Shaping a nanobody interface against ZntR

The site considered here on ZntR, an HTH-type transcriptional regulator from Bacillota, poses a mixed chemical problem. Nonpolar side chains lie beside flexible lysines and glycine-containing loops, so a binder must cover greasy surface while accommodating charges and exposed backbone. All structures and binding outcomes described here come from computation, not measurement.

The target sequence is: MYKIGEFSKITNLSVKTLAYYDEEHILLSSRCNEEDGCKYYNEKDFKKAKLILLFRNLNFSISEIKEIVSNYESPSDLAYFLEEKKRMIENKIRVEKDLLKKIDIYIKPNQRYADGISYKIEMKTIEAVMVASIRYKGKHSDVGMHIGKIYEEVKGNVKGAPFNCYYDSEFRDEEDIELCVPISDPVDYFQITSRELPRIKALCTIHNGPYESLNKAYKAIFDYAKENNLKCLSPSREVYVKGPGKIFKGNPHNYITEIITPIE

The starting nanobody is: QLQLQESGPGLVKPSETLSLTCTVSGGSSNWEAYLWSWIRQPPGKGLEWIGHIYYLGYTNYNPSLKNRVTISVDTSKNQFSLKLSSVTAADTAVYYCARERAYFNEIDSRGQGTLVTVSS

Structure prediction before any mutation:
């Protein structure tokens, strides 16, 4: 048995807090001596105090704690109440994240929202760049087939991230693609062209995710252009900042691709 | 020659935030062509990738550290930074900043490293 002062020390609950909990029926003393009015706590009360302290540290309300303590019968009940609080917190996080998305629409009106993905659209001037390139007919996913060939030939001459230029104005099964690697000096290699790409004004955005979802980034650019009376030109550039490894693809959700679409 | 230099406090208390800055100097940094990374090596252990950033602010983080890590970049100062919150003794390590080549993302330059000790 512990007096309230001793119990306060071992639980790290102030005497005022212990008195309040007794008054509110959250943690009742086991015994009250009617002659001196002293309140006494036992080992069962200590275990209950530890439980209350846990719930306080997890931001349970006083009313929640009171309900839990009233219904707590076994250690398995702890997992139930904690799991329920976890679900409440997860729901609050979801609601707050949705609110942040709504606020971002008004703060950053240049962003576009496509299928739950937010794209920040920026207008930039892209400077002229010397490239080593291979022109081919293929698909967006074929970049891996050609990029190793260029890198083997240009080696230390590389001055930037590789990119595909897409020349078609409409969807095709086999696209007209120029795979470009920025270089410092022209190269003279079999089937590799050196040329300077012009300075352009463009709409730019970043796609973080698999190549299969790049259409969402293009939609965001085209929607922005339409809303702002801007005419998009060809070729669009897909800049592969984070791609697959040399041997293994890695996690496609971590790919970073910049989309650069020229405008008038 | 491109140089990367880590700076920040060498001693951090438990539960506080570790904060480091990498200053990029010399040569051509060419921020838009690379990813900018933090890695660390705990005493007697292998290298652990922390995360990287593209100059436009897009990041990927090591899943084991994701909830505690923030990487940021300020190209106007030629700097990028690491914040690692709620540190413990397990976060004691030599911290390196690095530059990753695009697409394949191989490290092509690394700083000398700075020891950060987490201790009371």
């Amino acid at each position: 048995m512990y007096k309230i002062g001793e119990f306060s020390k071992i639980t790290n609950l102030s005497v005022k807090t212990l008195a309040y909990y007794d008054e509110e029926h959250i943690l009742l003393s086991s015994r009250c001596n009617e002659e001196d009015g002293c309140k006494y706590y036992n080992e069962k009360d200590f275990k209950k105090a530890k439980l209350i302290l846990l719930f306080r540290n997890l931001n349970f309300s006083i009313s929640e704690i009171k309900e839990i303590v009233s219904n707590y019968e076994s250690p398995s009940d702890l997992a139930y109440f904690l799991e329920e609080k976890k679900r409440m917190i997860e729901n609050k996080i979801r609601v707050e994240k949705d609110l942040l998305k709504k606020i971002d629409i008004y703060i950053k009106p240049n962003q576009r929202y496509a299928d739950g993905i937010s794209y920040k659209i920026e207008m930039k001037t892209i400077e002229a760049v010397m490239v080593a390139s291979i022109r081919y007919k293929g698909k967006h996913s074929d970049v891996g087939m050609h990029i190793g060939k260029i890198y083997e030939e240009v080696k230390g001459n590389v001055k930037g991230a590789p990119f595909n230029c897409y020349y078609d104005s409409e969807f095709r099964d086999e696209e007209d693609i120029e795979l470009c690697v920025p270089i410092s000096d022209p190269v003279d290699y079999f089937q590799i062209t050196s040329r300077e790409l012009p300075r352009i004004k463009a709409l730019c955005t970043i796609h973080n995710g698999p190549y299969e979802s790049l259409n969402k980034a293009y939609k965001a650019i085209f929607d922005y252009a339409k809303e702002n009376n801007l005419k998009c030109l060809s070729p669009s550039r897909e800049v592969y900042v984070k791609g697959p490894g040399k041997i293994f693809k890695g996690n496609p959700h971590n790919y970073i691709t910049e989309i650069i679409t020229p405008i008038e | 020659q491109l140089q990367l230099q880590e700076s920040g406090p060498g001693l951090v208390k438990p539960s506080e935030t570790l904060s480091l800055t990498c200053t990029v100097s010399g040569g051509s940094s060419n921020w838009e062509a690379y990813l900018w990374s933090w890695i660390r090596q705990p005493p007697g252990k292998g290298l652990e990738w922390i995360g990287h950033i593209y100059y436009l602010g897009y990041t990927n983080y090591n899943p084991s550290l994701k909830n505690r890590v923030t990487i940021s970049v300020d190209t106007s100062k030629n700097q990028f930074s690491l914040k690692l919150s709620s540190v413990t003794a397990a976060d004691t390590a030599v911290y390196y900043c690095a530059r990753e080549r695009a697409y394949f993302n191989e490290i092509d330059s690394r700083g000398q490293g700075t020891l950060v000790t987490v201790s009371s």

Numbering is sequential along each chain, not by an antibody scheme; every residue named above 120 belongs to the target, and the rest to the binder. Initially, CDR1 rests against target G160, V241 and K242, while CDR2 covers I206, V241, K242 and N254. In CDR3, Y103 forms backbone hydrogen bonds with target V241 and G243, and F104 lies against Y151 and K246. Each candidate is made from, and compared with, the best design so far, called the baseline.

Variant N30Y/Y58I/N60H has increased predicted affinity relative to the starting design. In CDR1, Y30 lies against target K159, which asparagine only grazed. In CDR2, I58 meets I256 where tyrosine met I206, and H60 gives up a hydrogen bond to the N254 backbone while touching both N254 and K242. Elsewhere, R101 and the A102 backbone engage target Y151 and Y103 reaches G144, although N105 loses its hydrogen bond to K242. Broader packing may explain the gain, which belongs to the replacements jointly. This becomes the baseline.

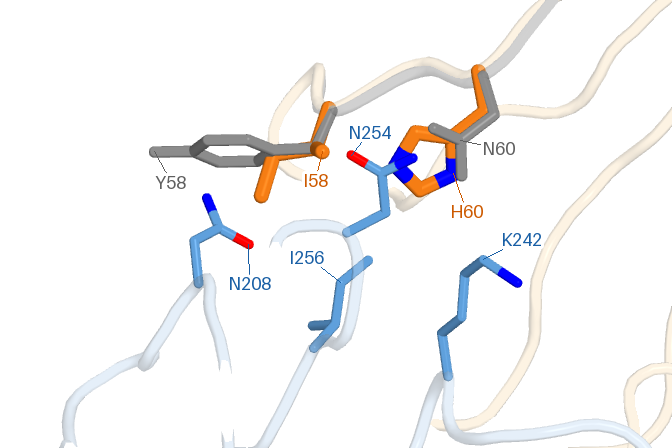
N60H and Y58I near target N208, K242, N254 and I256, with the old binder laid onto the new pose; old side chains are gray, new ones orange and target residues blue. Only one of the repeated predictions is pictured each time, with dashes for its possible hydrogen bonds; the text goes by what most predictions agree on, which may be fewer bonds.

The H60N/Y103F variant is expected to bind far more weakly than the baseline, and no reliable pose emerges. It removes the histidine beside target K242 and N254, and the hydroxyl of a tyrosine surrounded by V143, G144, I147, Y240, G243 and P244. Either loss could be responsible.

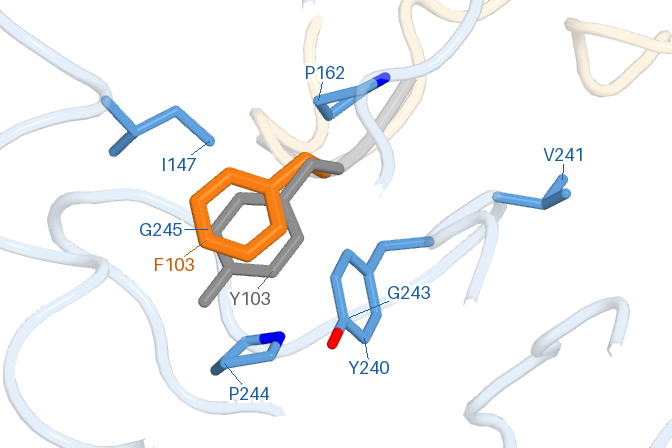
Y103F among target I147, P162, Y240, V241 and P244.

On trying Y30N/H60S, modelled binding drops sharply, and the binder cannot be placed with confidence. Small polar groups replace the rings that covered target K159, K242 and N254, perhaps leaving too little packing surface.

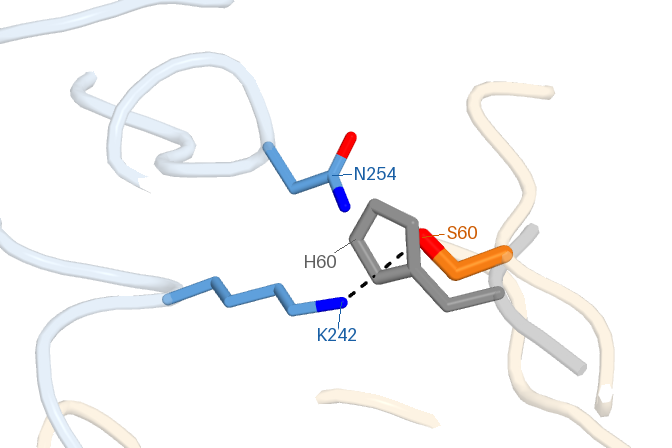
H60S beside target K242 and N254.

With Y30E/N105G applied, binding is predicted to be enhanced. E30 still lies against target K159, where a negative charge is plausible, although no salt bridge appears. G105 in CDR3 loses the hydrogen bond to the V241 backbone and most contact with K242, while L56 leaves I206 and H60 leaves K242. These losses do not explain the gain, though glycine may ease the loop's conformation. Both replacements enter the baseline.

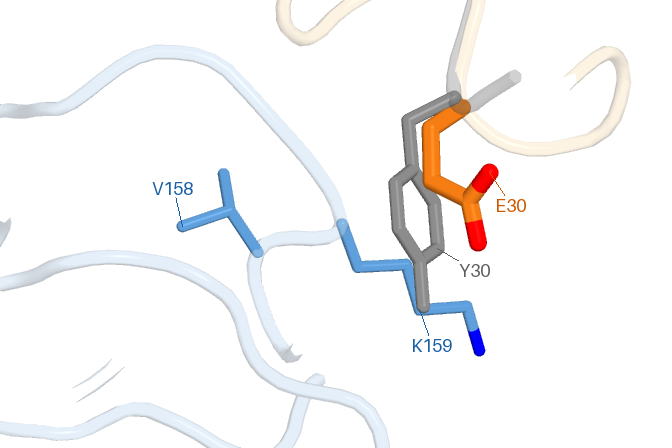
Y30E near target V158 and K159, with the old binder laid onto the new pose.

Variant A33E/L35K/Y54E has greatly decreased computed affinity and no dependable pose. A33 and L35 in CDR1 and Y54 in CDR2 previously covered target G160, V241 and K242. Burying charges there probably costs too much hydration, and K35 may also repel K242.

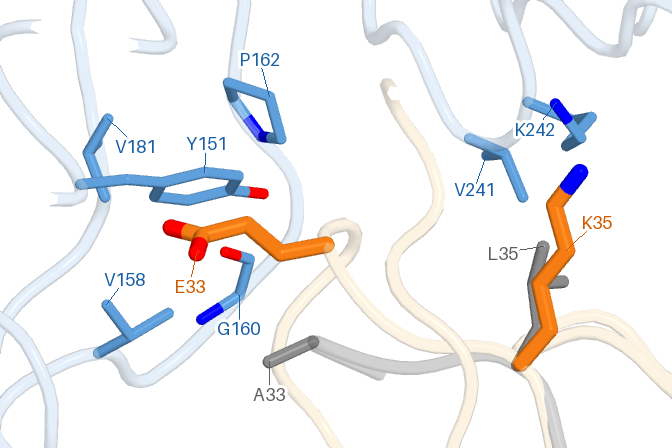
A33E and L35K laid onto the earlier pose, near target G160, P162, V241 and K242.

The Y54F/F104Q variant is predicted to show much weaker binding, with its placement unresolved. Position 54 keeps its ring but loses a hydroxyl. Glutamine at 104 seems a poor substitute for the flat nonpolar face that spanned target I147, G148, Y151, G245 and K246, though the effects cannot be separated.

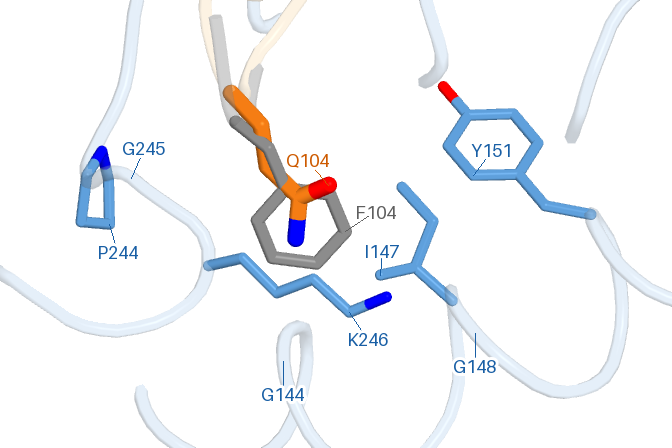
F104Q among target I147, G148, Y151, G245 and K246.

When H52W/A102F is tried, binding falls steeply in the model, which finds no convincing arrangement. H52 in CDR2 had touched target K242, and A102 had sat against A161 with its backbone bonded to Y151. The larger rings may crowd these close approaches.

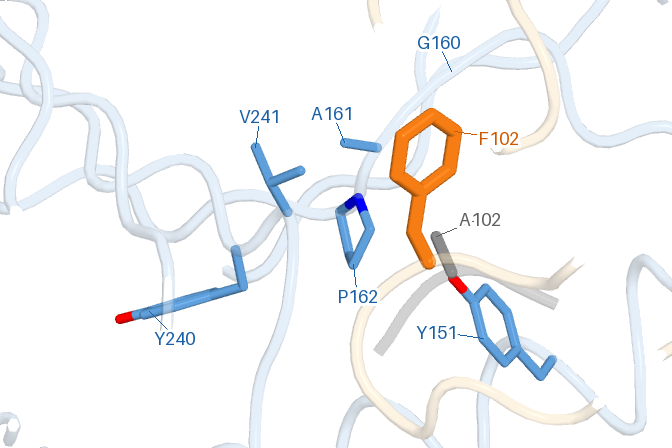
A102F near target Y151, G160, A161, P162 and V241.

With Y54M/Y103F/F104D applied, predicted binding is greatly reduced and the pose shifts. M54 only brushes target V241. F103 touches V143, P162 and Y240 but lacks the backbone hydrogen bonds to V241 and G243, and D104 scarcely engages the surface that phenylalanine covered. A102 also loses Y151 and A161. New hydrogen bonds from E30 to the backbone of target N157 and V158 apparently cannot compensate for a loosened CDR3.

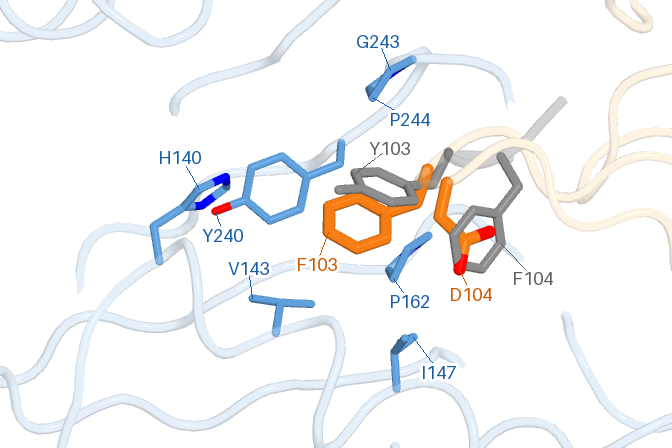
Y103F and F104D near target V143, I147, P162, Y240 and P244.

Variant R101K/Y103I has far lower predicted affinity than the baseline and yields no trustworthy complex. Lysine retains the charge but not the flat guanidinium of the arginine that met target Y151. Branched isoleucine probably cannot fill the tyrosine's space between I147, Y240 and P244.

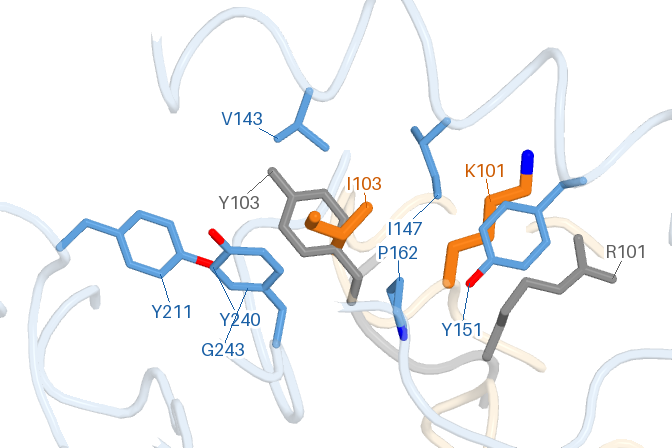
Y103I and R101K near target V143, I147, Y151, P162 and Y240.

The E32Y/Y34M variant is expected to bind more weakly. In CDR1, E32 had lightly touched target K159 and A161, and Y34 had grazed V158; neither successor holds a lasting contact. A33 also leaves G160. This loosening may outweigh the gains in CDR2, where Y54 and L56 reach I206 and Y54 hydrogen-bonds to E258.

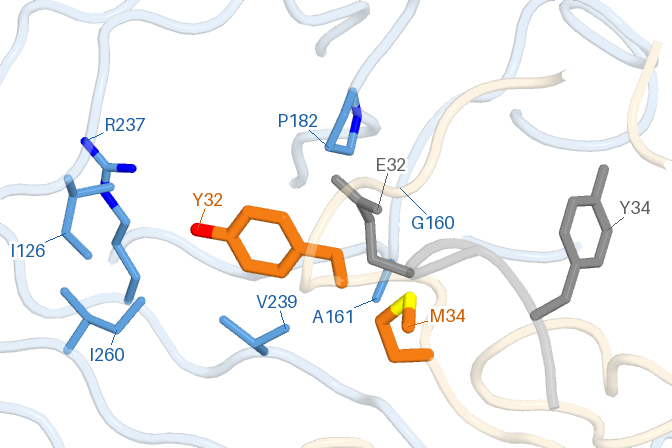
E32Y and Y34M with target G160, A161, P182, R237 and V239.

On trying R101I/A102Y/F104Y, modelled binding drops. I101 nearly loses target Y151, and Y102 spreads over G160, A161 and V241 but forfeits the backbone bond to Y151. Y104 preserves most of the ring's packing and hydrogen-bonds to the G148 backbone. Target K242 gains a salt bridge with E100 but loses L35 and H52. The new polar contacts seem not to repay what is displaced.

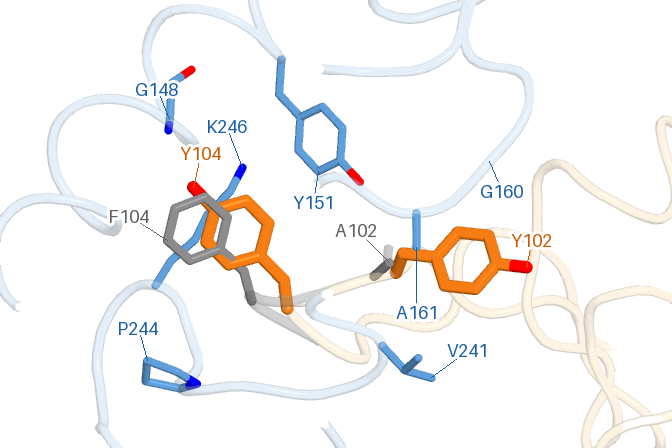
F104Y and A102Y near target G148, Y151, A161, V241 and K246.

With L35A/Y103W/F104W applied, computed binding is severely reduced, and no pose is credible. Alanine shortens the side chain that reached target V241 and K242, while the tryptophans may overfill the spaces around I147 and P244.

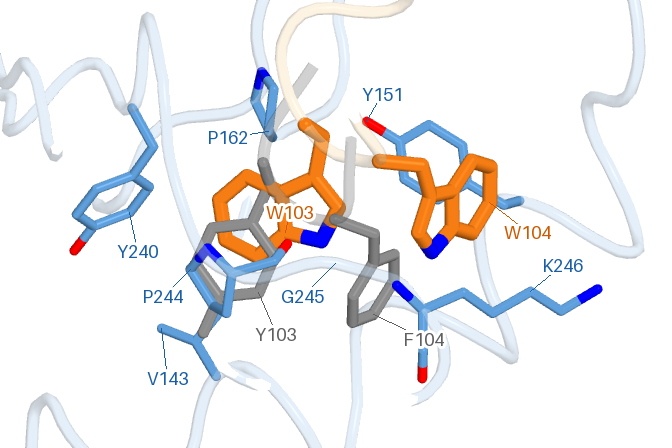
Y103W and F104W among target V143, Y151, Y240, P244 and K246.

Variant R101G/Y103V has much decreased predicted affinity and an uncertain binding geometry. Glycine removes the side chain that lay on target Y151, and valine is probably too short to span V143, I147 and Y240 as tyrosine does.

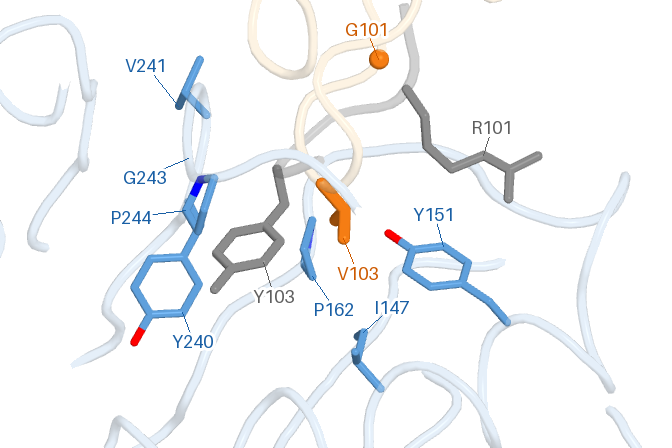
Y103V and R101G near target I147, Y151, Y240 and P244.

The Y54I/H60V/Y103W variant is expected to show far weaker binding, without a well-defined pose. Branched aliphatic groups replace the CDR2 rings that met target V241, N254 and I256, and position 103 grows. Nonpolar character alone appears insufficient when shape changes.

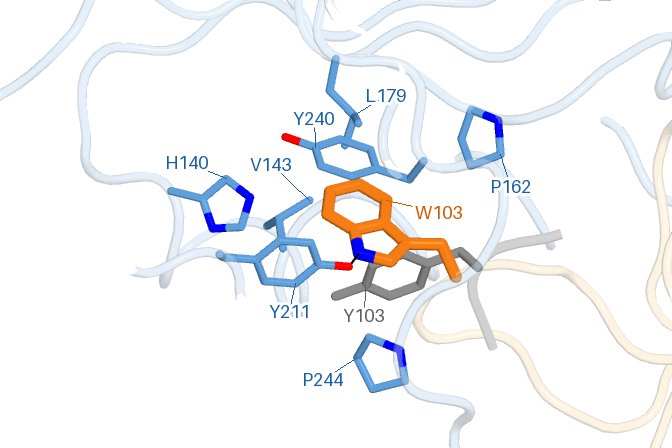
Y103W among target H140, V143, P162, Y211, Y240 and P244.

When Y54E/A102L is tried, predicted binding drops heavily, and the model settles on no arrangement. A carboxylate may suit target V241 poorly, and leucine may be too bulky for the alanine's place against A161.

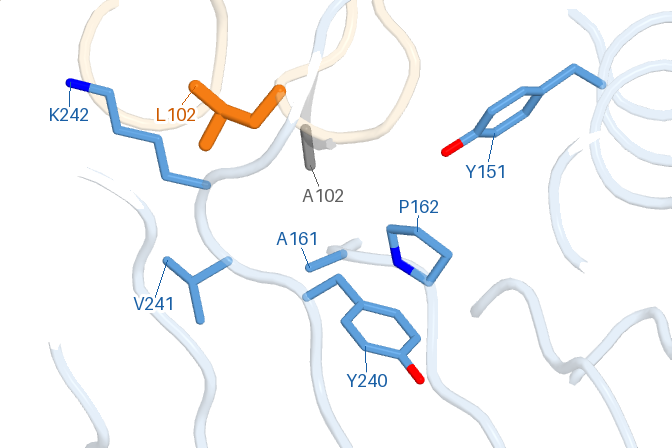
A102L near target Y151, A161, P162 and V241.

With E32Y/Y54L/Y103A applied, binding is predicted to be greatly reduced, with no reliable placement. The candidate loses an acid near target K159 and a ring against V241. Alanine also removes most of the surface that Y103 offered to V143, I147, Y240 and P244, a plausible but unisolated cause.

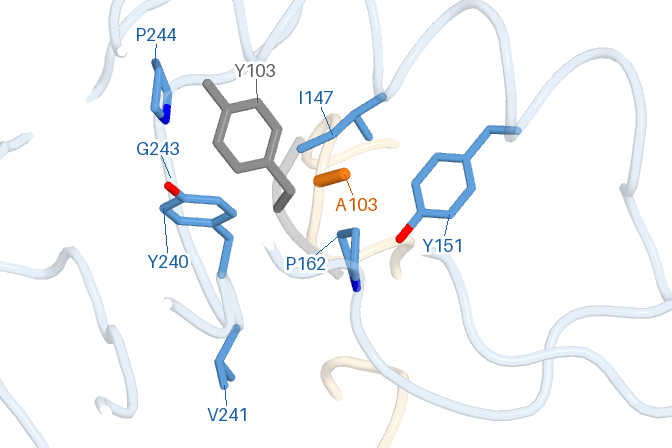
Y103A laid onto the earlier pose, near target I147, P162, Y240 and P244.

Variant E30Y/L35M has increased predicted affinity relative to the baseline. Y30 keeps the contact with target K159. M35 retains V241 and K242 and extends to I256, while Y54 and L56 settle against I206. The longer, flexible methionine may fit this nonpolar patch better, although its effect is not separated from that of Y30. Both replacements are kept.

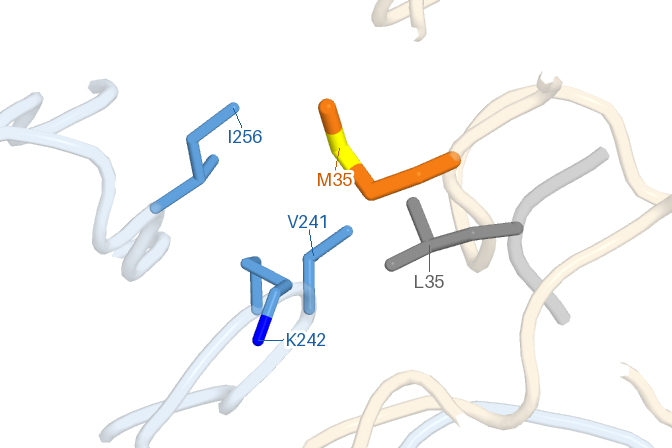
L35M beside target V241, K242 and I256.

The best design overall carries N30Y/L35M/Y58I/N60H/N105G. It is predicted to bind far better than the start, with moderate confidence in its interface.

Its sequence is: QLQLQESGPGLVKPSETLSLTCTVSGGSSYWEAYMWSWIRQPPGKGLEWIGHIYYLGITHYNPSLKNRVTISVDTSKNQFSLKLSSVTAADTAVYYCARERAYFGEIDSRGQGTLVTVSS

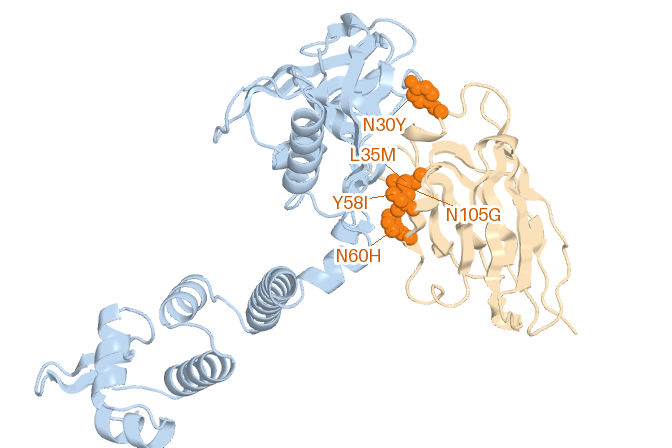
The whole final complex, with the target pale blue, the binder pale orange and side chains that differ from the start as orange spheres.

The predictions favor an interface centred on CDR3. Y103 fits among target V143, G144, I147 and P244 and pairs its backbone with Y240, V241 and G243, while F104 spans I147, Y151 and K246. Beside them, R101 and a small A102 hold target Y151. Every candidate altering these positions fares worse, though always with more than one replacement.

Around this centre, the predictions favor largely nonpolar side chains, M35, Y54, L56 and I58, over target I206, V241 and I256, with H52 against K242, H60 against N254 and a small A33 against G160. Position 30 accepts tyrosine or glutamate beside K159, and position 105 accepts glycine. They disfavor charges facing the V241 patch, added bulk at 102, changes of size or shape at 103, and polar nonaromatic residues at 104.